# An antibody against a bacterial IscR-family regulator

How does an antibody grip a surface where small alanines lie among acidic and polar side chains? Alanine offers little to pack against, and polar groups give up their water at a cost unless a partner replaces it. This site of helices and loops poses both problems. It belongs to a bacterial DNA-binding transcriptional regulator of the IscR family.

Target: MEISTKFTVAVHVMTLLALNKDKELTSAYLAGSVNTNPVVIRRIMGQLKQADLILTKAGVAGAVLTRSPEDISLLAIYRAVIQQPTLFGMHQDTNLTCTVGATIQQALEGHLLAAQQAMEASLANVSLADIIASIHVLTNEKK

Starting antibody Fv: VH: QVQLKQSGPGLVQPSQSLSITCTVSGFSLTKYNVHWVRQSPGKGLEWLGVILLGGLTFYNTPFTSRLSINKDNSKSQVFFKMNSLQSNDTAIYYCARPILDRLNLLEYWGQGTLVTVSA VL: DILLTQSPVILSVSPGERVSFSCRASQSIIIRLHWYQQRTNGSPRLLIKYRSTLLDGIPSRFSGSGSGTDFTLSINSVESEDIADYYCQQNSGLLATFGAGTKLELK

Structure prediction before any mutation:
Amino acid sequence: MEISTKFTVAVHVMTLLALNKDKELTSAYLAGSVNTNPVVIRRIMGQLKQADLILTKAGVAGAVLTRSPEDISLLAIYRAVIQQPTLFGMHQDTNLTCTVGATIQQALEGHLLAAQQAMEASLANVSLADIIASIHVLTNEKK
Amino acid sequence: QVQLKQSGPGLVQPSQSLSITCTVSGFSLTKYNVHWVRQSPGKGLEWLGVILLGGLTFYNTPFTSRLSINKDNSKSQVFFKMNSLQSNDTAIYYCARPILDRLNLLEYWGQGTLVTVSA
Amino acid sequence: DILLTQSPVILSVSPGERVSFSCRASQSIIIRLHWYQQRTNGSPRLLIKYRSTLLDGIPSRFSGSGSGTDFTLSINSVESEDIADYYCQQNSGLLATFGAGTKLELK
């Protein structure tokens, strides 16, 4: 199960677009930075466009953000590129003549919902601006 | 028009429970978290807790044993309950809504409920 | 826990003067510092997010700056409607915390 580098690749792409707003970055350039296939980059950019997080122009390479990085949460990016509504799937049709089989779904449901909500709250607390600011801090620490 | 309207008692006896209802309009509780913050002369603004879209709650550590937040999405209501009140719980209690898809940038606030705990 | 220390406790100014409010964090919060205004008998109002971005409808006489641990809110020409308490807030963790506030009053 590779849930996913898709989300982190999407954040990486969005960060590059934010830092290079005056440049028309090609999908090949983006793929080079991420170190992945340009086809993957184009698919992710399509999802980001569909979610109204970026705009593109026909015949022009690159994209621009639709709003300030402060107004783009990591949760918005997650929802744009991760199509599964929940982090965990629940196995159905357990053996109801077994005590565990009859009760396991109810026993797990609240805990899985809580895990999902905690993850979404954490992503909602972080914006693209926070990521950019953290990169700046980390770059300066290496100097 | 986004509004958060608060109701509930203004005077509470020591050791009793406080209940406040926050009724919201202009937005859905399925799309926005709701926070509770109180304001007292001694401590200023103090964040108490949040109820998330799916009903998960986080509470500020001093309040975890006596604070309960619930909601009814269909009635557009959030329910705040705090047990075992003492005089230092005298404060104005607010419900507040964050900016869309954010956790705690609190854009809209209720009018506040003054709660006095008699000595 | 991250503590926010606001100074001074009270600012007394004449109309038209420039005023600045200080907020210091006990550890770096990078850019995650936000400002609220509360007029007498009113509810808090979010003014500025991420140290410097004004919310819609906030007059341009308000500005904010800073990063790391030291943050400043400024009003470049105080008007009578600006008389209020001002609070900083941080959200580096999931829990929000507020400073103790600075009261702005006219001389």

HC and LC mark the antibody's heavy and light chains, each numbered sequentially along the sequence shown. Every structure and binding verdict here comes from computation, with no experiment behind it. Each design is compared with the reference, the best design up to that point.

## CDR-H2 and CDR-H3

What does HC T57G do in CDR-H2?

Prediction: binding is improved, and this design becomes the reference. Neither threonine nor glycine touches the target steadily, and neighbouring HC L56 loses its packing on target A118. The contacts do not explain the gain, though glycine may let the loop settle more comfortably.

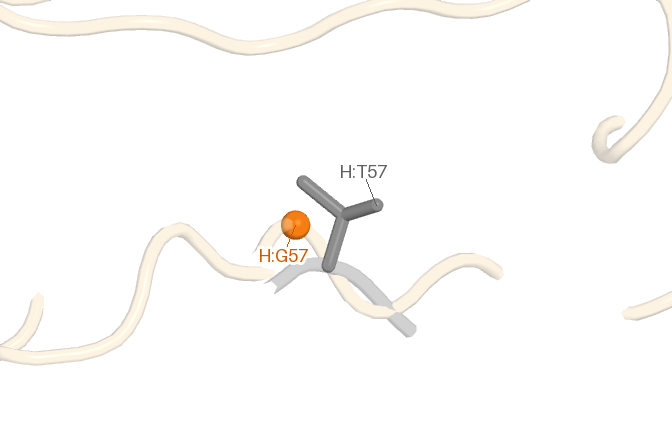
HC T57G, with no target residue near enough to draw; close-ups show old side chains in gray, new ones in orange and target residues in blue. Here and below, any dashes link polar atoms that lie close in one sampled model; the description keeps to bonds found in a majority of the models.

With HC G57 carried forward, how does HC N104T fare in CDR-H3?

Prediction: binding is greatly reduced. The asparagine only grazes target N125, yet threonine leaves the complex without a reliable model. Its branch close to the backbone might disturb the loop's shape.

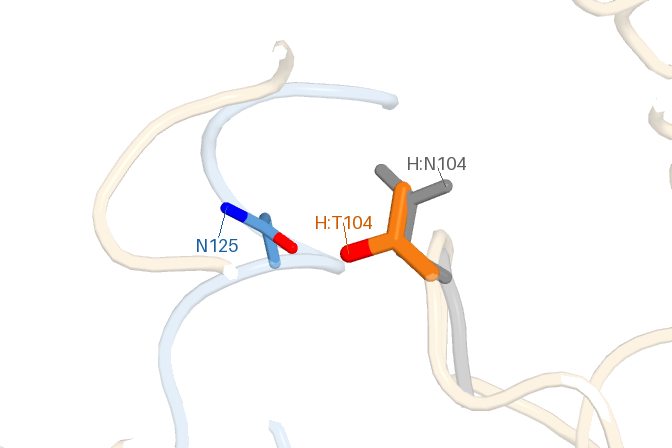
HC N104T beside target N125.

## The light-chain face

What follows from LC K49L in the framework?

Prediction: computed binding goes down. Lysine forms a salt bridge with target D71, which leucine scarcely reaches. Elsewhere, HC L103 gains packing on target A124 and LC Y50 on target S127, while LC I30 loses target A133. The new packing apparently cannot replace the charge pair.

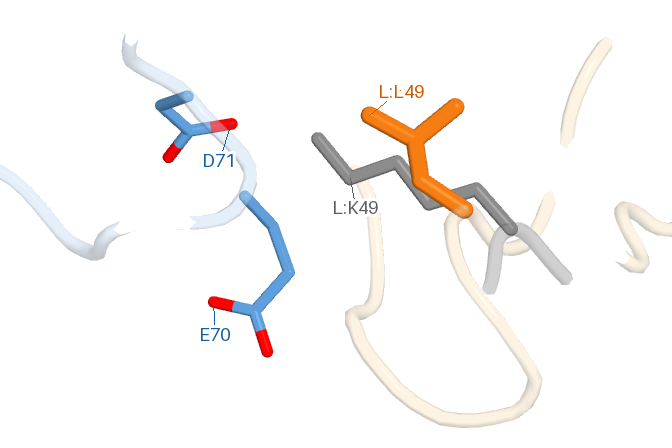
LC K49L with target E70 and D71.

What about LC S92Q in CDR-L3?

Prediction: binding is essentially unchanged, and the reference stays. Serine and glutamine both merely brush target N125, so the longer side chain seems to find nothing useful to do.

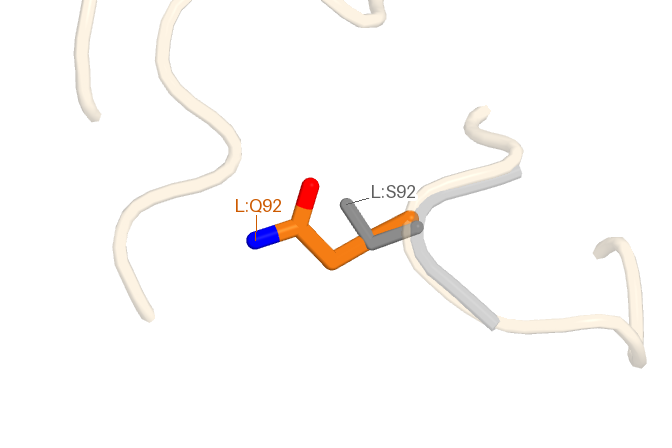
LC S92Q, with no target residue near enough to draw.

And next door, LC N91T?

Prediction: the substitution is very harmful. Both residues hydrogen-bond to target N125 through their backbone, and HC N104 even gains a bond to that residue. The contacts leave the loss unexplained; the asparagine side chain may support the loop itself.

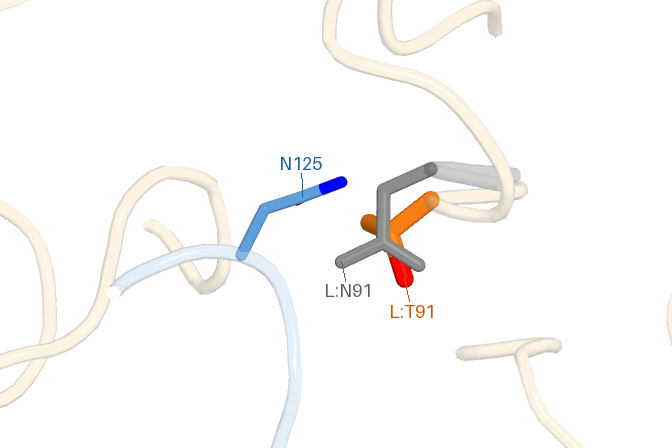
LC N91T beside target N125.

How does CDR-L2 respond to LC Y50R?

Prediction: the design is far inferior by the score. Tyrosine packs on target E70 and D130 and hydrogen-bonds to target S127 and D130. Arginine yields no dependable placement, despite the acids nearby. Positive charge seems a poor exchange for a flat ring tipped with a hydroxyl.

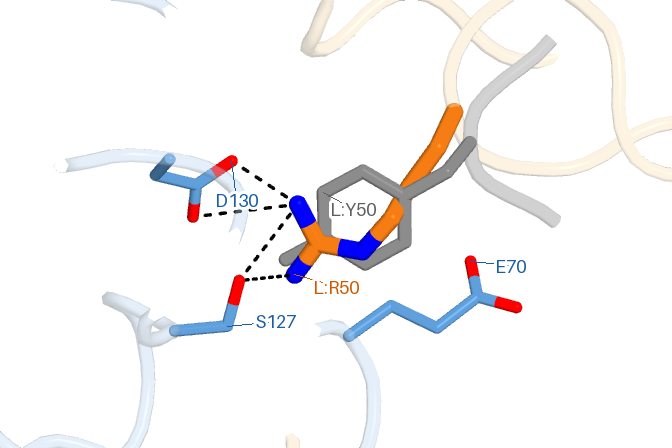
LC Y50R with target E70, S127 and D130.

Back in CDR-L3, what comes of LC L94V?

Prediction: binding is reduced. Leucine rests against target N125, whereas the shorter valine hardly meets it. Reach probably matters here, since even a polar residue offers surface to pack on.

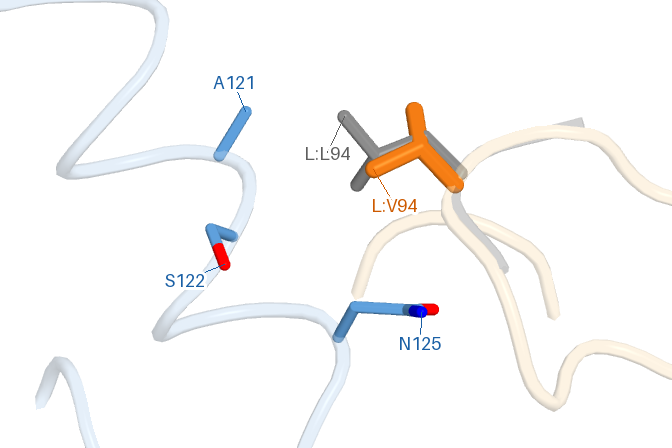
LC L94V with target A121, S122 and N125.

What happens with LC G93R in the same loop?

Prediction: computed binding falls. The backbone hydrogen bond to target N125 survives, and arginine adds no contact. The cost may lie in the loop, as glycine allows backbone angles that other residues resist.

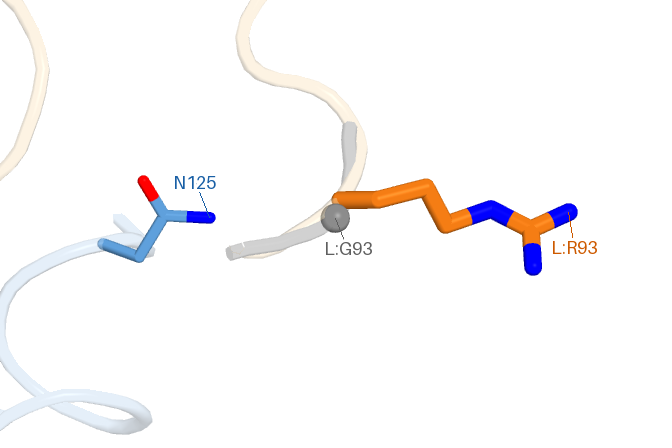
LC G93R beside target N125.

How does LC R32K play out in CDR-L1?

Prediction: binding drops sharply. Like arginine, lysine hydrogen-bonds to the backbone of target N125, packs on target D130 and forms a salt bridge with it. The contacts alone give no reason, but arginine's broad, flat guanidinium may span these partners with better geometry.

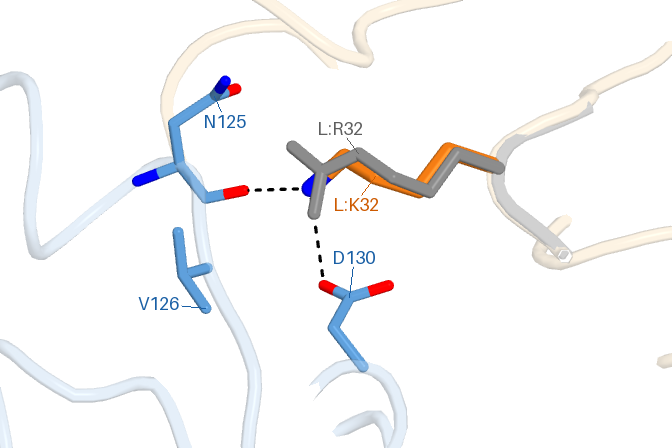
LC R32K with target N125, V126 and D130.

## Around the helices and the acidic loop

What is the effect of HC G54S in CDR-H2?

Prediction: the substitution is harmful. Glycine's backbone hydrogen-bonds to target Q117, while serine only packs against it. HC G55 and L56 also lose their backbone bonds to that glutamine, and LC L94 loses its packing on target N125. A small side chain seems enough to shift the whole turn.

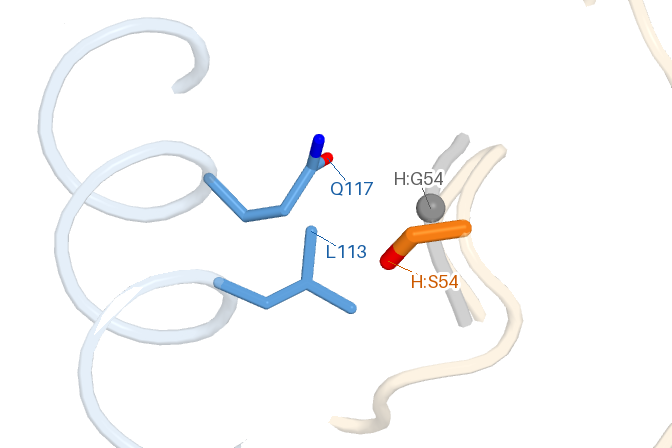
HC G54S with target L113 and Q117.

Where does HC D101V in CDR-H3 lead?

Prediction: binding is much reduced. In the reference, aspartate forms a salt bridge with target R79, and its backbone hydrogen-bonds to target S73. With valine, no trustworthy complex emerges. A branched hydrocarbon probably suits this polar patch badly.

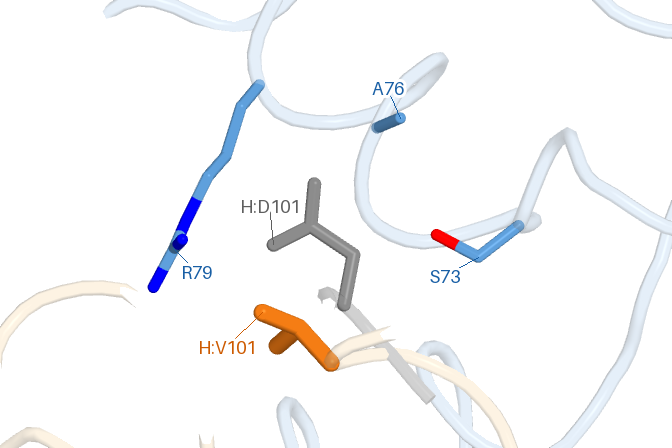
HC D101V with target S73, A76 and R79.

What does LC I31L do in CDR-L1?

Prediction: computed binding goes down steeply. Isoleucine packs on target A129 and A133, but its isomer leaves the binding arrangement uncertain. Against such small side chains, the position of a branch may matter as much as hydrophobicity.

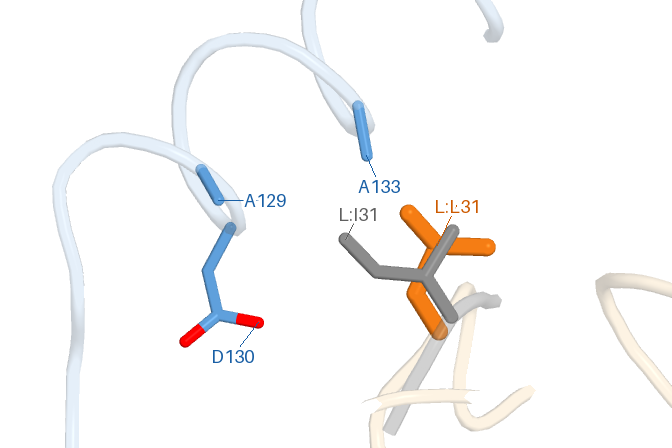
LC I31L with target A129, D130 and A133.

How about HC L103N in CDR-H3?

Prediction: the design scores far below the reference. Leucine packs on target N125, and asparagine gives no credible docking. An amide could in principle pair with that target residue, but the position appears to need nonpolar surface.

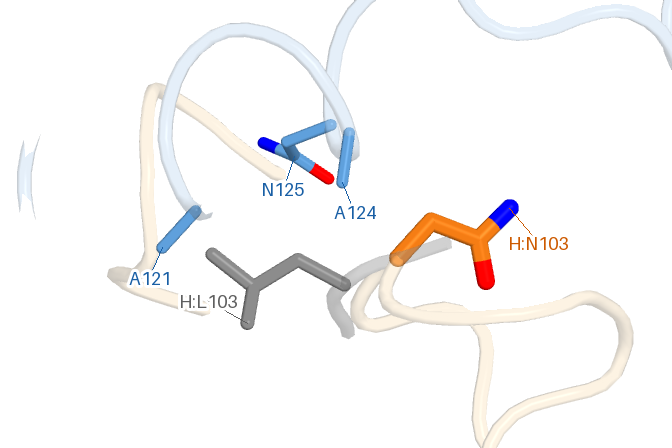
HC L103N with target A121, A124 and N125.

Returning to the framework, what does LC K49E bring?

Prediction: it is severely harmful. Lysine's salt bridge with target D71 is no longer possible, and the complex cannot be placed with confidence. Glutamate would likely repel target E70 and D71. This fits the leucine result: removing the positive charge hurts, and reversing it hurts more.

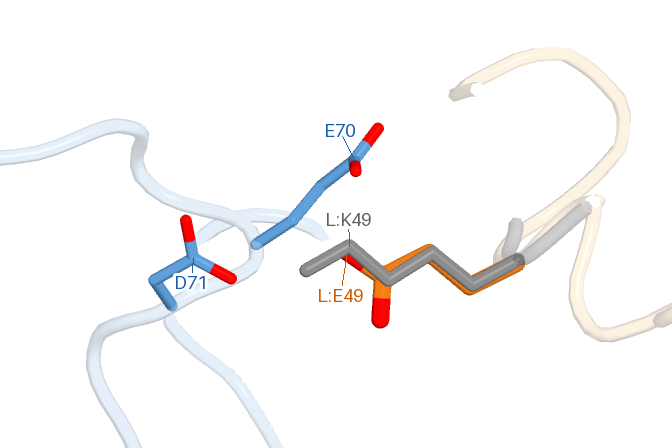
LC K49E laid onto the earlier design's pose, with target E70 and D71.

## CDR-H3 and the surroundings of target N125

What results from HC L100G in CDR-H3?

Prediction: computed binding goes up, making this the new reference. Neither residue has a lasting target contact, but others shift. HC D101 gives up its salt bridge with target R79 and now hydrogen-bonds to target S73 through its side chain instead of its backbone. HC R102 gains packing on target S127, and HC F58 on target A118. Glycine plausibly lets the loop reseat itself.

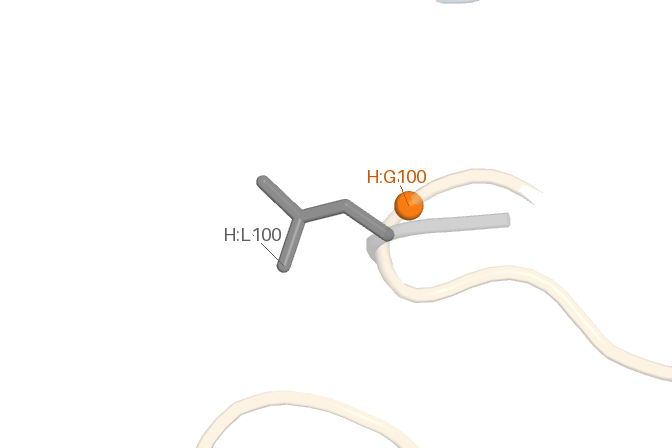
HC L100G, with no target residue near enough to draw.

With both HC G57 and G100 in place, how does LC R32K fare?

Prediction: binding is reduced. Lysine keeps the contacts with target D130 and the backbone of target N125, but lacks the bond that arginine now makes to the N125 side chain. HC F58 also loses its packing on target A118, and HC L103 on target A121. Both backgrounds suggest that charge is only part of arginine's contribution.

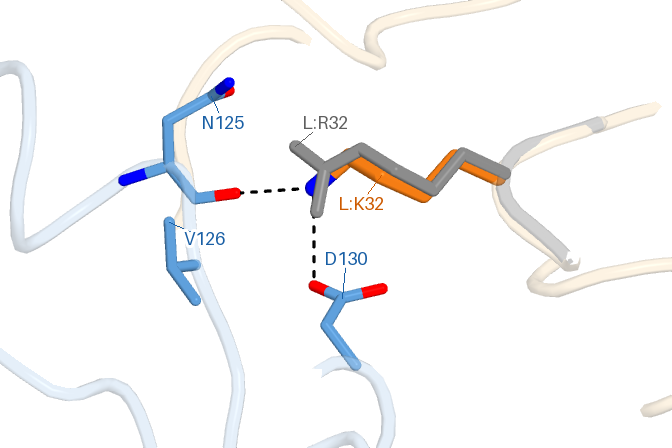
LC R32K with target N125, V126 and D130.

And what of LC L94T in CDR-L3?

Prediction: the design is markedly inferior by the score. Leucine now packs on target A121 and N125, while threonine only skims the latter. HC R102 loses its bond to the backbone of target A124, and HC L103 its packing on target A121. Like valine, threonine seems too short, and its hydroxyl may add a penalty.

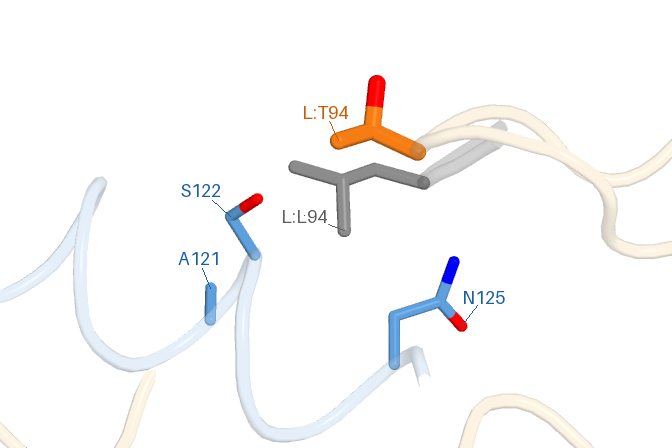
LC L94T with target A121, S122 and N125.

## What this target wants

The best design carries HC T57G + L100G. It is predicted to bind better than the start, with moderate confidence in the modelled interface.

Its sequence: VH: QVQLKQSGPGLVQPSQSLSITCTVSGFSLTKYNVHWVRQSPGKGLEWLGVILLGGLGFYNTPFTSRLSINKDNSKSQVFFKMNSLQSNDTAIYYCARPIGDRLNLLEYWGQGTLVTVSA VL: DILLTQSPVILSVSPGERVSFSCRASQSIIIRLHWYQQRTNGSPRLLIKYRSTLLDGIPSRFSGSGSGTDFTLSINSVESEDIADYYCQQNSGLLATFGAGTKLELK

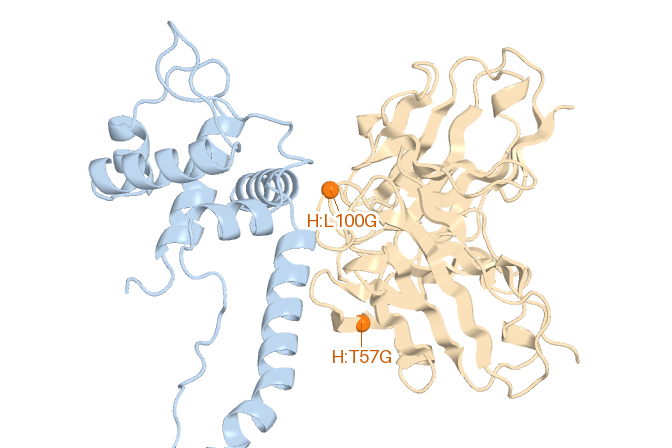
The whole final complex, with the target pale blue, the antibody pale orange and the changed positions as orange spheres.

The predictions favor surrounding target N125 with leucines at HC 103 and LC 94, arginine at LC 32, and the backbones of LC N91 and G93. The acidic patch of target E70, D71 and D130 suits a particular arrangement: lysine at LC 49, tyrosine at LC 50 and that same arginine. Isoleucine at LC 31 fits target A129 and A133, and glycine at HC 54 preserves the backbone bonds to target Q117. Aspartate is preferred to valine at HC 101, although the best design does without its salt bridge.

They argue against shortening the leucines around target N125 or making them polar, removing or reversing the charge facing target D71, and assuming that similar side chains are interchangeable. Even a light contact such as HC N104 can be sensitive, whereas LC 92 tolerates glutamine. Both predicted gains come from glycine at heavy-chain loop positions with no steady target contact, while the residues that touch the target stay as they were.